The target was a barstar (barnase inhibitor) domain-containing protein from Cytophagales: MKNTHFLFINTNTDPADFFPGWRIARIDGKDSPSIKAFYNQLAEALDFPDYFGHNLDSLDEMLNDLQWIKEDKIVIFISNSADWLVREKTNERLPVLIDLLEATAEDWKWLDEDDDSDLKKKELRILFEDSPRIRKILEEQEIPFGIVD

The starting design was a 93-residue minibinder: SYEEELAEIEFRIDNLRKRLARLKARIARDEEERDEGAISDDEDGFRRVFAERQMRRLARALDRIEARLPAHVVLVERLKQELAELVEAFRAS

A model of the two together, with the target as the first chain:
Amino acid sequence: MKNTHFLFINTNTDPADFFPGWRIARIDGKDSPSIKAFYNQLAEALDFPDYFGHNLDSLDEMLNDLQWIKEDKIVIFISNSADWLVREKTNERLPVLIDLLEATAEDWKWLDEDDDSDLKKKELRILFEDSPRIRKILEEQEIPFGIVD
Amino acid sequence: SYEEELAEIEFRIDNLRKRLARLKARIARDEEERDEGAISDDEDGFRRVFAERQMRRLARALDRIEARLPAHVVLVERLKQELAELVEAFRAS
């Protein structure tokens, strides 16, 4: 399995088989056709504090904190990824969210706990059920991705 | 080994360079769409908040890498200068 922030998994494969001990935030893309619906689904899946503001700034704040989660390793799994954010224009909110997720996972990777950080280090990965739409977005943004096999 | 650490840092710097290039391209595209009237005020606000946050995160990432390996200070300083110029241009628009 490639050590990339973004991963694709084939249909009929349970991510729990490849991520033992990880917190798996399960997001059904059919329940997240808009960014507002995604905020709701992710907040429930990762137990966001009730001061979560349901906007991009607040999401960025939540994903760069994660200290209420006991697990050190977190994977956001998006099933039915062809339907995820499908009501958003592809040149607007979706690429922005992808850039946010990548930057967040990368910043966690390079966090140095010995540098007087208040934060316990997390590992964040994003796993999609494979879809041509999401692959194309990652390719256009030159974001590397791997395959779970 | 020192060679393995150097390769890892070089990979990280290349990743940060790519993030900066993507951010510059996104800001330029957003400005073009705004000038053409192709986006709403709400969408323009969303994109500006995102851009400003990404610039701050990139600055923090560059500071961390500069502290770890002085052998690449010149390259990191170049990226920090390029980011500073982008920030100044963004705030003036």

The site was a largely helical, acidic surface. Binder arginines on helices 1 and 2 paired with target carboxylates, including Asp60, Asp99, Glu102 and Asp107. Target Leu56, Val96 and Leu100 formed a hydrophobic patch under binder Phe50, and target Trp110 offered another packing surface. All structures here were predicted, and every binding outcome was computed from their interfaces rather than measured.

## Round 1: Arg64

Mutating arginine 64 to lysine gave a predicted gain. On helix 2, the arginine had only grazed target Trp110 and Leu111, whereas the lysine formed a salt bridge with target Asp116, probably a better use of the same charge. Binder Arg26 also gained a hydrogen bond to the backbone of target Glu92. This variant became the parent sequence.

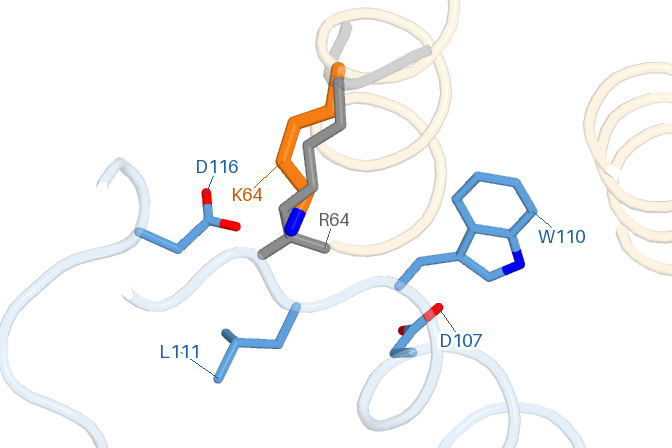
Arginine 64 (gray) to lysine (orange), with target Asp107, Trp110, Leu111 and Asp116 in blue. The close-ups each come from a single predicted structure, whose polar contacts are dashed; a bond that most other predictions lack is treated as absent in the text.

## Round 2: Gln54

Glutamine 54 to lysine caused a large predicted loss and was dropped. This helix 2 glutamine had hydrogen-bonded to target Asp60, and the variant could not be placed reliably. Lysine might seem a natural partner for aspartate, but the spot apparently suited a shorter, neutral amide.

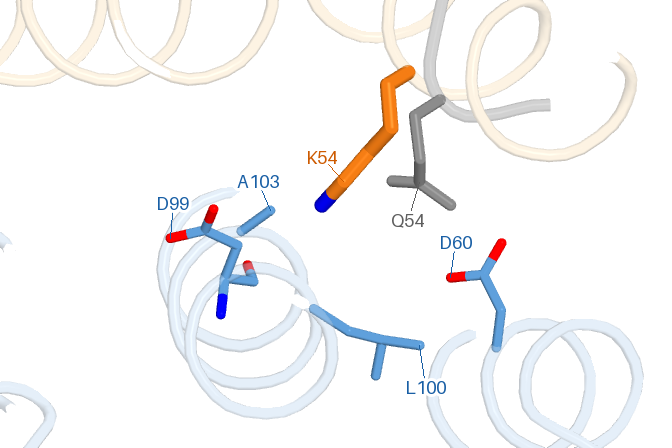
Glutamine 54 to lysine, with target Asp60, Asp99, Leu100 and Ala103.

## Round 3: Arg12

With arginine 12 changed to lysine, predicted binding was sharply reduced. From helix 1, the arginine had rested against target Glu106 and Trp110 and formed salt bridges with Glu106 and Asp107. Lysine preserved the charge yet yielded no dependable complex, suggesting a need for the broad, flat guanidinium group. The parent sequence kept arginine.

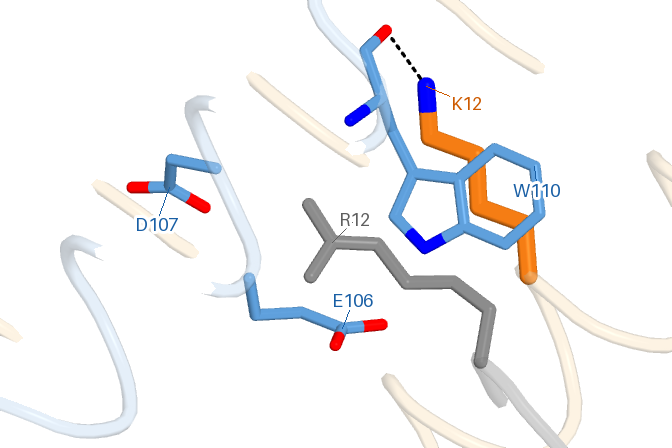
Arginine 12 to lysine, beside target Glu106, Asp107 and Trp110.

## Round 4: Arg22

Arginine 22 to glutamine was expected to reduce affinity greatly and was not kept. This helix 1 arginine had paired with target Asp99 and Glu102 and hydrogen-bonded to the backbone of target Gln141. Neutral glutamine cannot form salt bridges, which may explain why no convincing binding mode emerged.

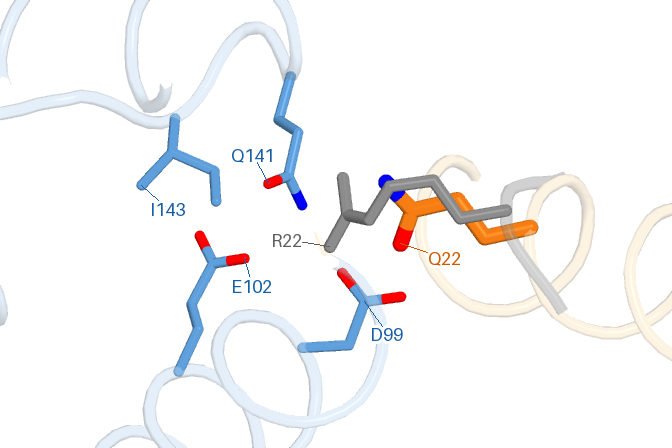
Arginine 22 to glutamine, with target Asp99, Glu102, Gln141 and Ile143.

## Round 5: Lys18

Lysine 18 to asparagine brought a large predicted loss, so the parent sequence stood. The lysine, on helix 1, had only brushed target Glu142, yet the variant had no reliable placement. So slight a contact did not explain the result, although losing positive charge near an acidic surface may have mattered.

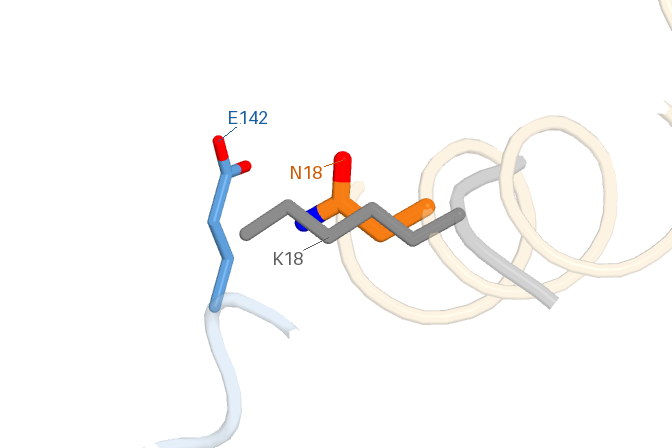
Lysine 18 to asparagine, near target Glu142.

## Round 6: Arg22 and Phe46

Arginine 22 to lysine and phenylalanine 46 to glutamate together produced a large predicted gain, and both entered the parent sequence. Lys22 kept the salt bridge to target Asp99 and the hydrogen bond to the Gln141 backbone, but gave up target Glu102. Position 46, on helix 2, had no lasting target contact before or after.

Elsewhere, binder Glu8 paired with target Lys2, binder Phe50 met target Asp57, and binder Glu33 no longer sat close to the like-charged target Glu92. Salt bridges from binder Arg12 to target Glu106 and from binder Glu43 to target Arg93 disappeared. Neither mutation could be credited alone.

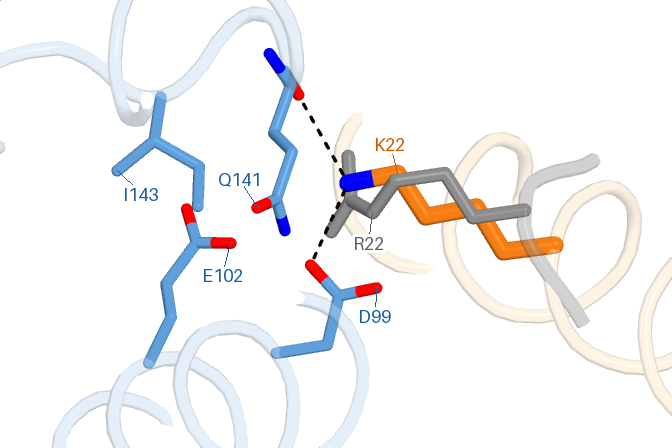
Arginine 22 to lysine, with target Asp99, Glu102, Gln141 and Ile143.

## Round 7: Lys24

Lysine 24 to histidine left predicted binding essentially unchanged and was not adopted. Neither side chain steadily engaged the target from this helix 1 position. The bridge between binder Glu8 and target Lys2 vanished, suggesting that it contributed little.

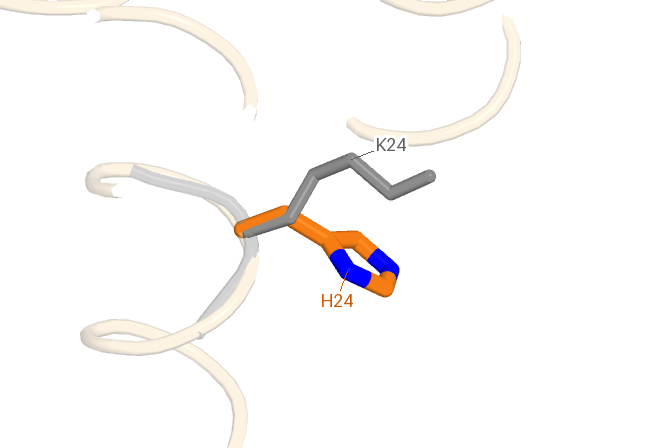
Lysine 24 to histidine, with no target residue near enough to draw.

## Round 8: Glu8

Changing glutamate 8 to tryptophan greatly reduced predicted binding. The helix 1 glutamate had lain against target Lys2 and Trp110, forming a salt bridge with the former. The variant gave no trustworthy complex and was discarded. A bulky, uncharged ring may have fitted poorly at this partly basic edge of the site.

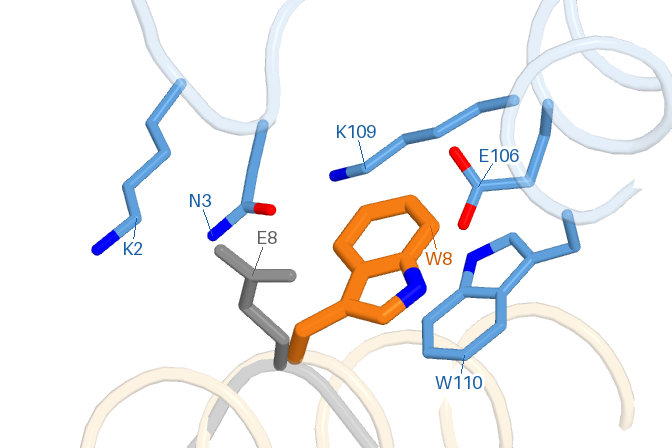
Glutamate 8 to tryptophan, laid onto the earlier design's pose, with target Lys2, Asn3, Glu106, Lys109 and Trp110.

## Round 9: Phe50

Phenylalanine 50 to glutamate led to a large predicted loss. From helix 2, the ring had covered target Leu56, Asp57, Val96 and Leu100. Glutamate retained only Leu56 and Asp57 and brought its negative charge close to target Asp60. Lost hydrophobic packing and added repulsion probably both contributed, and phenylalanine stayed.

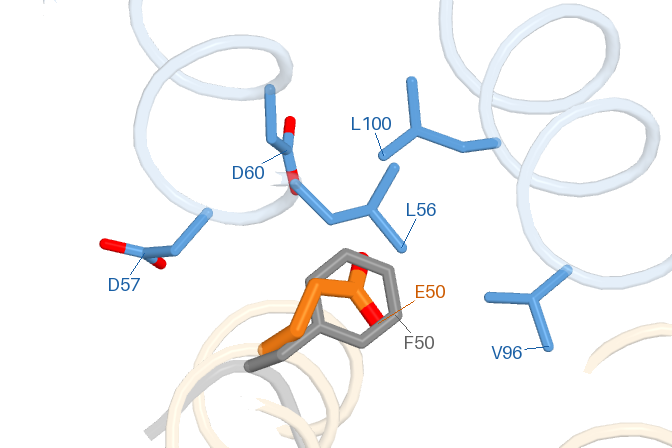
Phenylalanine 50 to glutamate, among target Leu56, Asp57, Asp60, Val96 and Leu100.

## Round 10: Glu4

After mutation of glutamate 4 to aspartate, predicted binding was about the same. Near the start of helix 1, either acid only skimmed target Lys2, so shortening the side chain apparently cost little. The parent sequence was retained.

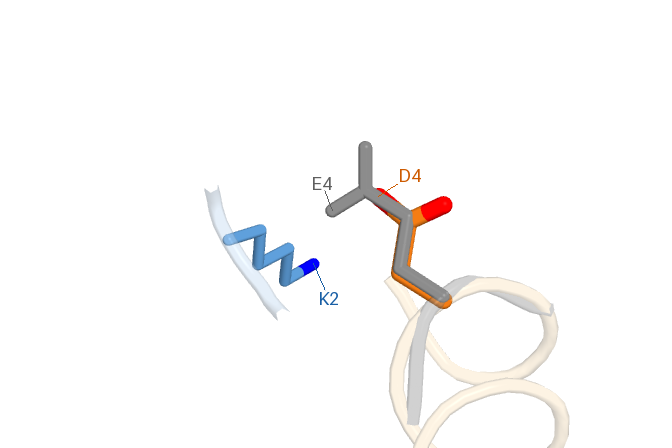
Glutamate 4 to aspartate, near target Lys2.

## Round 11: Phe11 and Arg19

Phenylalanine 11 to tyrosine, combined with arginine 19 to methionine, was expected to reduce affinity substantially. On helix 1, Tyr11 traded packing against target Asn3 for a glancing contact with target Pro144. Met19 still lay against target Ala103 but lost the salt bridge to Asp107. Binder Arg57 also lost hydrogen bonds to target Asn64 and the Ala103 backbone, packing against Ala103 instead. The mutations' effects could not be separated, and neither was kept.

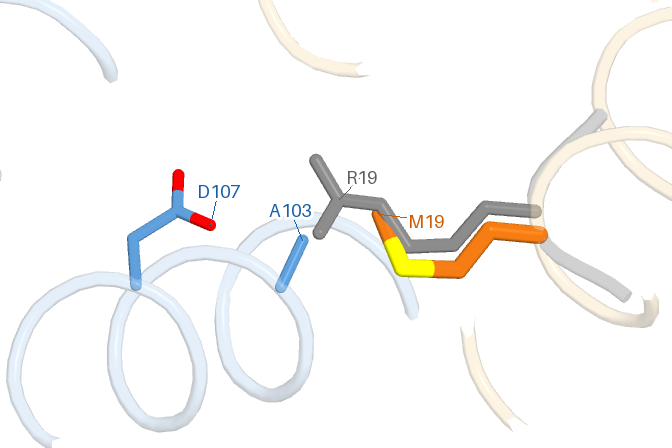
Arginine 19 to methionine, with target Ala103 and Asp107.

## Round 12: Arg12

Arginine 12 to asparagine resulted in a large predicted loss and was set aside. The arginine had packed against target Glu106 and Trp110 and paired with Asp107. The binder now sat differently, with Asn12 only lightly touching target Asn91, Glu92 and Val96. Together with the lysine variant, this suggested that arginine's reach and shape helped fix the binder's orientation.

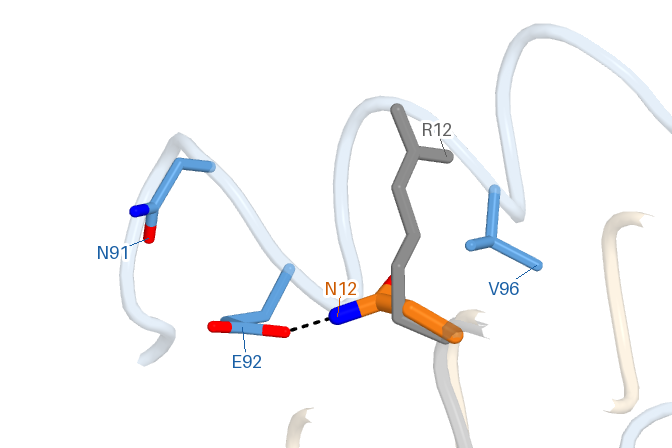
Arginine 12 to asparagine, with the old binder laid onto the new pose near target Asn91, Glu92 and Val96.

## Round 13: Glu66

Glutamate 66 to proline was expected to enhance affinity and joined the parent sequence. This loop glutamate had made no steady target contact, whereas proline settled against target Trp110. Binder Ile65 and Arg68 left that tryptophan, and binder Glu8 lost its bridge to target Lys2. Proline rings often pack well on aromatic faces, which may have outweighed those losses.

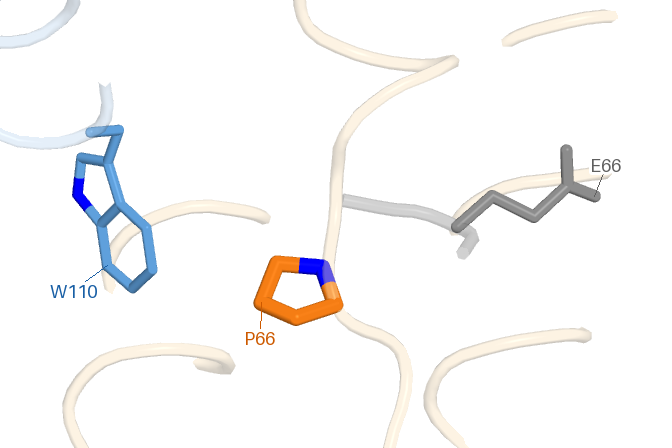
Glutamate 66 to proline, with the old binder laid onto the new pose beside target Trp110.

## Round 14: Lys22 and Arg26

With lysine 22 mutated to arginine and arginine 26 to glutamine, predicted binding was effectively unchanged. On helix 1, Arg22 kept the lysine's contacts and added packing against target Gln141, while Gln26 still rested on target Val96. Binder Lys18 and Asp30 gained salt bridges to target Glu142 and Arg93, respectively, but binder Lys64 lost target Asp116. These shifts may have cancelled out, and the parent sequence stayed.

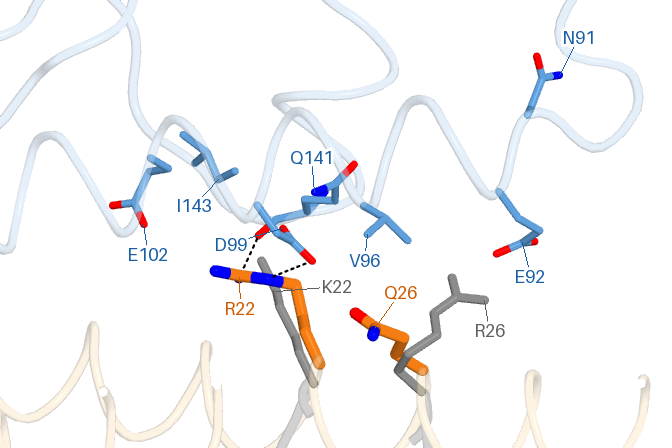
Lysine 22 to arginine and arginine 26 to glutamine, with target residues including Val96, Asp99, Glu102 and Gln141.

## Round 15: Arg19 and Val49

Arginine 19 to methionine plus valine 49 to alanine strongly reduced predicted binding, and both were dropped. Arg19 had contacted target Ala103 and Asp107, while Val49 on helix 2 had leaned on target Asp57. No reliable complex remained. Both unfavorable pairs containing Met19 pointed toward the missing Asp107 salt bridge, but that mutation was never tested alone.

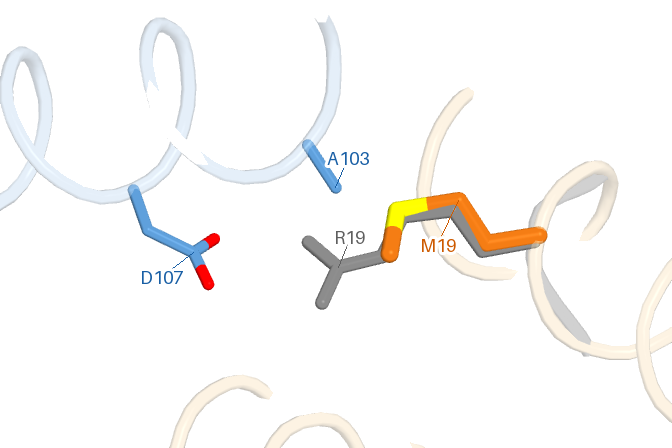
Arginine 19 to methionine, laid onto the earlier design's pose, with target Ala103 and Asp107.

## Round 16: Glu8 and Ile9

Glutamate 8 to histidine and isoleucine 9 to tyrosine gave a large predicted loss and were not retained. In this parent sequence, Glu8 had hydrogen-bonded to target Asn3, paired with Lys109 and packed against Trp110, which its helix 1 neighbour Ile9 scarcely reached. The variant's placement was uncertain. Losing the acid was a plausible cause, as in round 8, though the tyrosine's bulk could also have contributed.

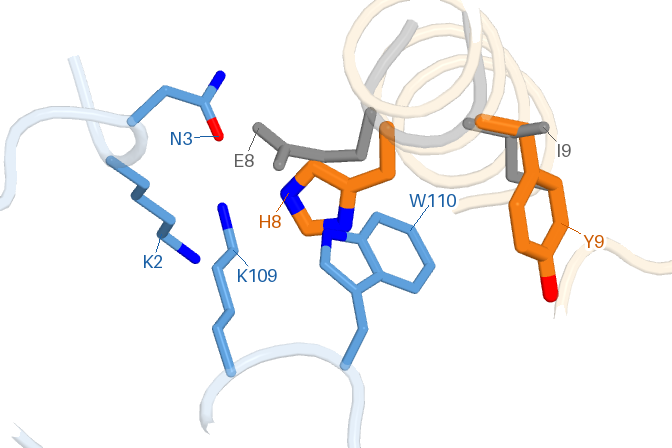
Glutamate 8 to histidine and isoleucine 9 to tyrosine, laid onto the earlier design's pose, with target Lys2, Asn3, Lys109 and Trp110.

## What the predictions favored

The best design came from round 13 and carried Lys22, Glu46, Lys64 and Pro66, with a confidently modelled interface and a large predicted gain over the start: SYEEELAEIEFRIDNLRKRLAKLKARIARDEEERDEGAISDDEDGERRVFAERQMRRLARALDKIPARLPAHVVLVERLKQELAELVEAFRAS

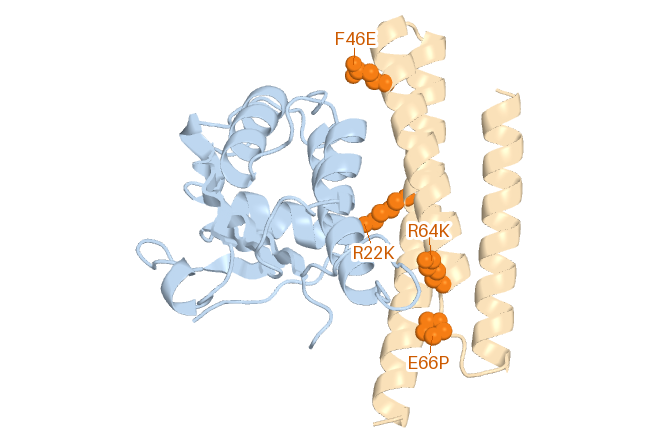
The final complex, with the target pale blue, the binder pale orange and side chains that differ from the start as orange spheres.

The predictions favored positive side chains facing the target's acids: binder Arg12, Arg57 and probably Arg19 around target Asp107, lysine or arginine at position 22 by target Asp99, and lysine at positions 18 and 64. Binder Arg53 and Arg57 engaged target Asp57 and Asp60, but were never varied.

Charge alone did not appear sufficient. The favored binder also placed the neutral amide of Gln54 by target Asp60, the hydrophobic ring of Phe50 on target Leu56 and Val96, Pro66 on target Trp110, and acidic Glu8 near target Lys109. Binder positions 4 and 24 tolerated the mutations tried. The predictions argued against replacing Arg12 even with lysine, putting lysine at 54, neutralizing 18, 22 or probably 19, placing an aromatic ring at 8, or bringing an acid onto the hydrophobic patch at 50.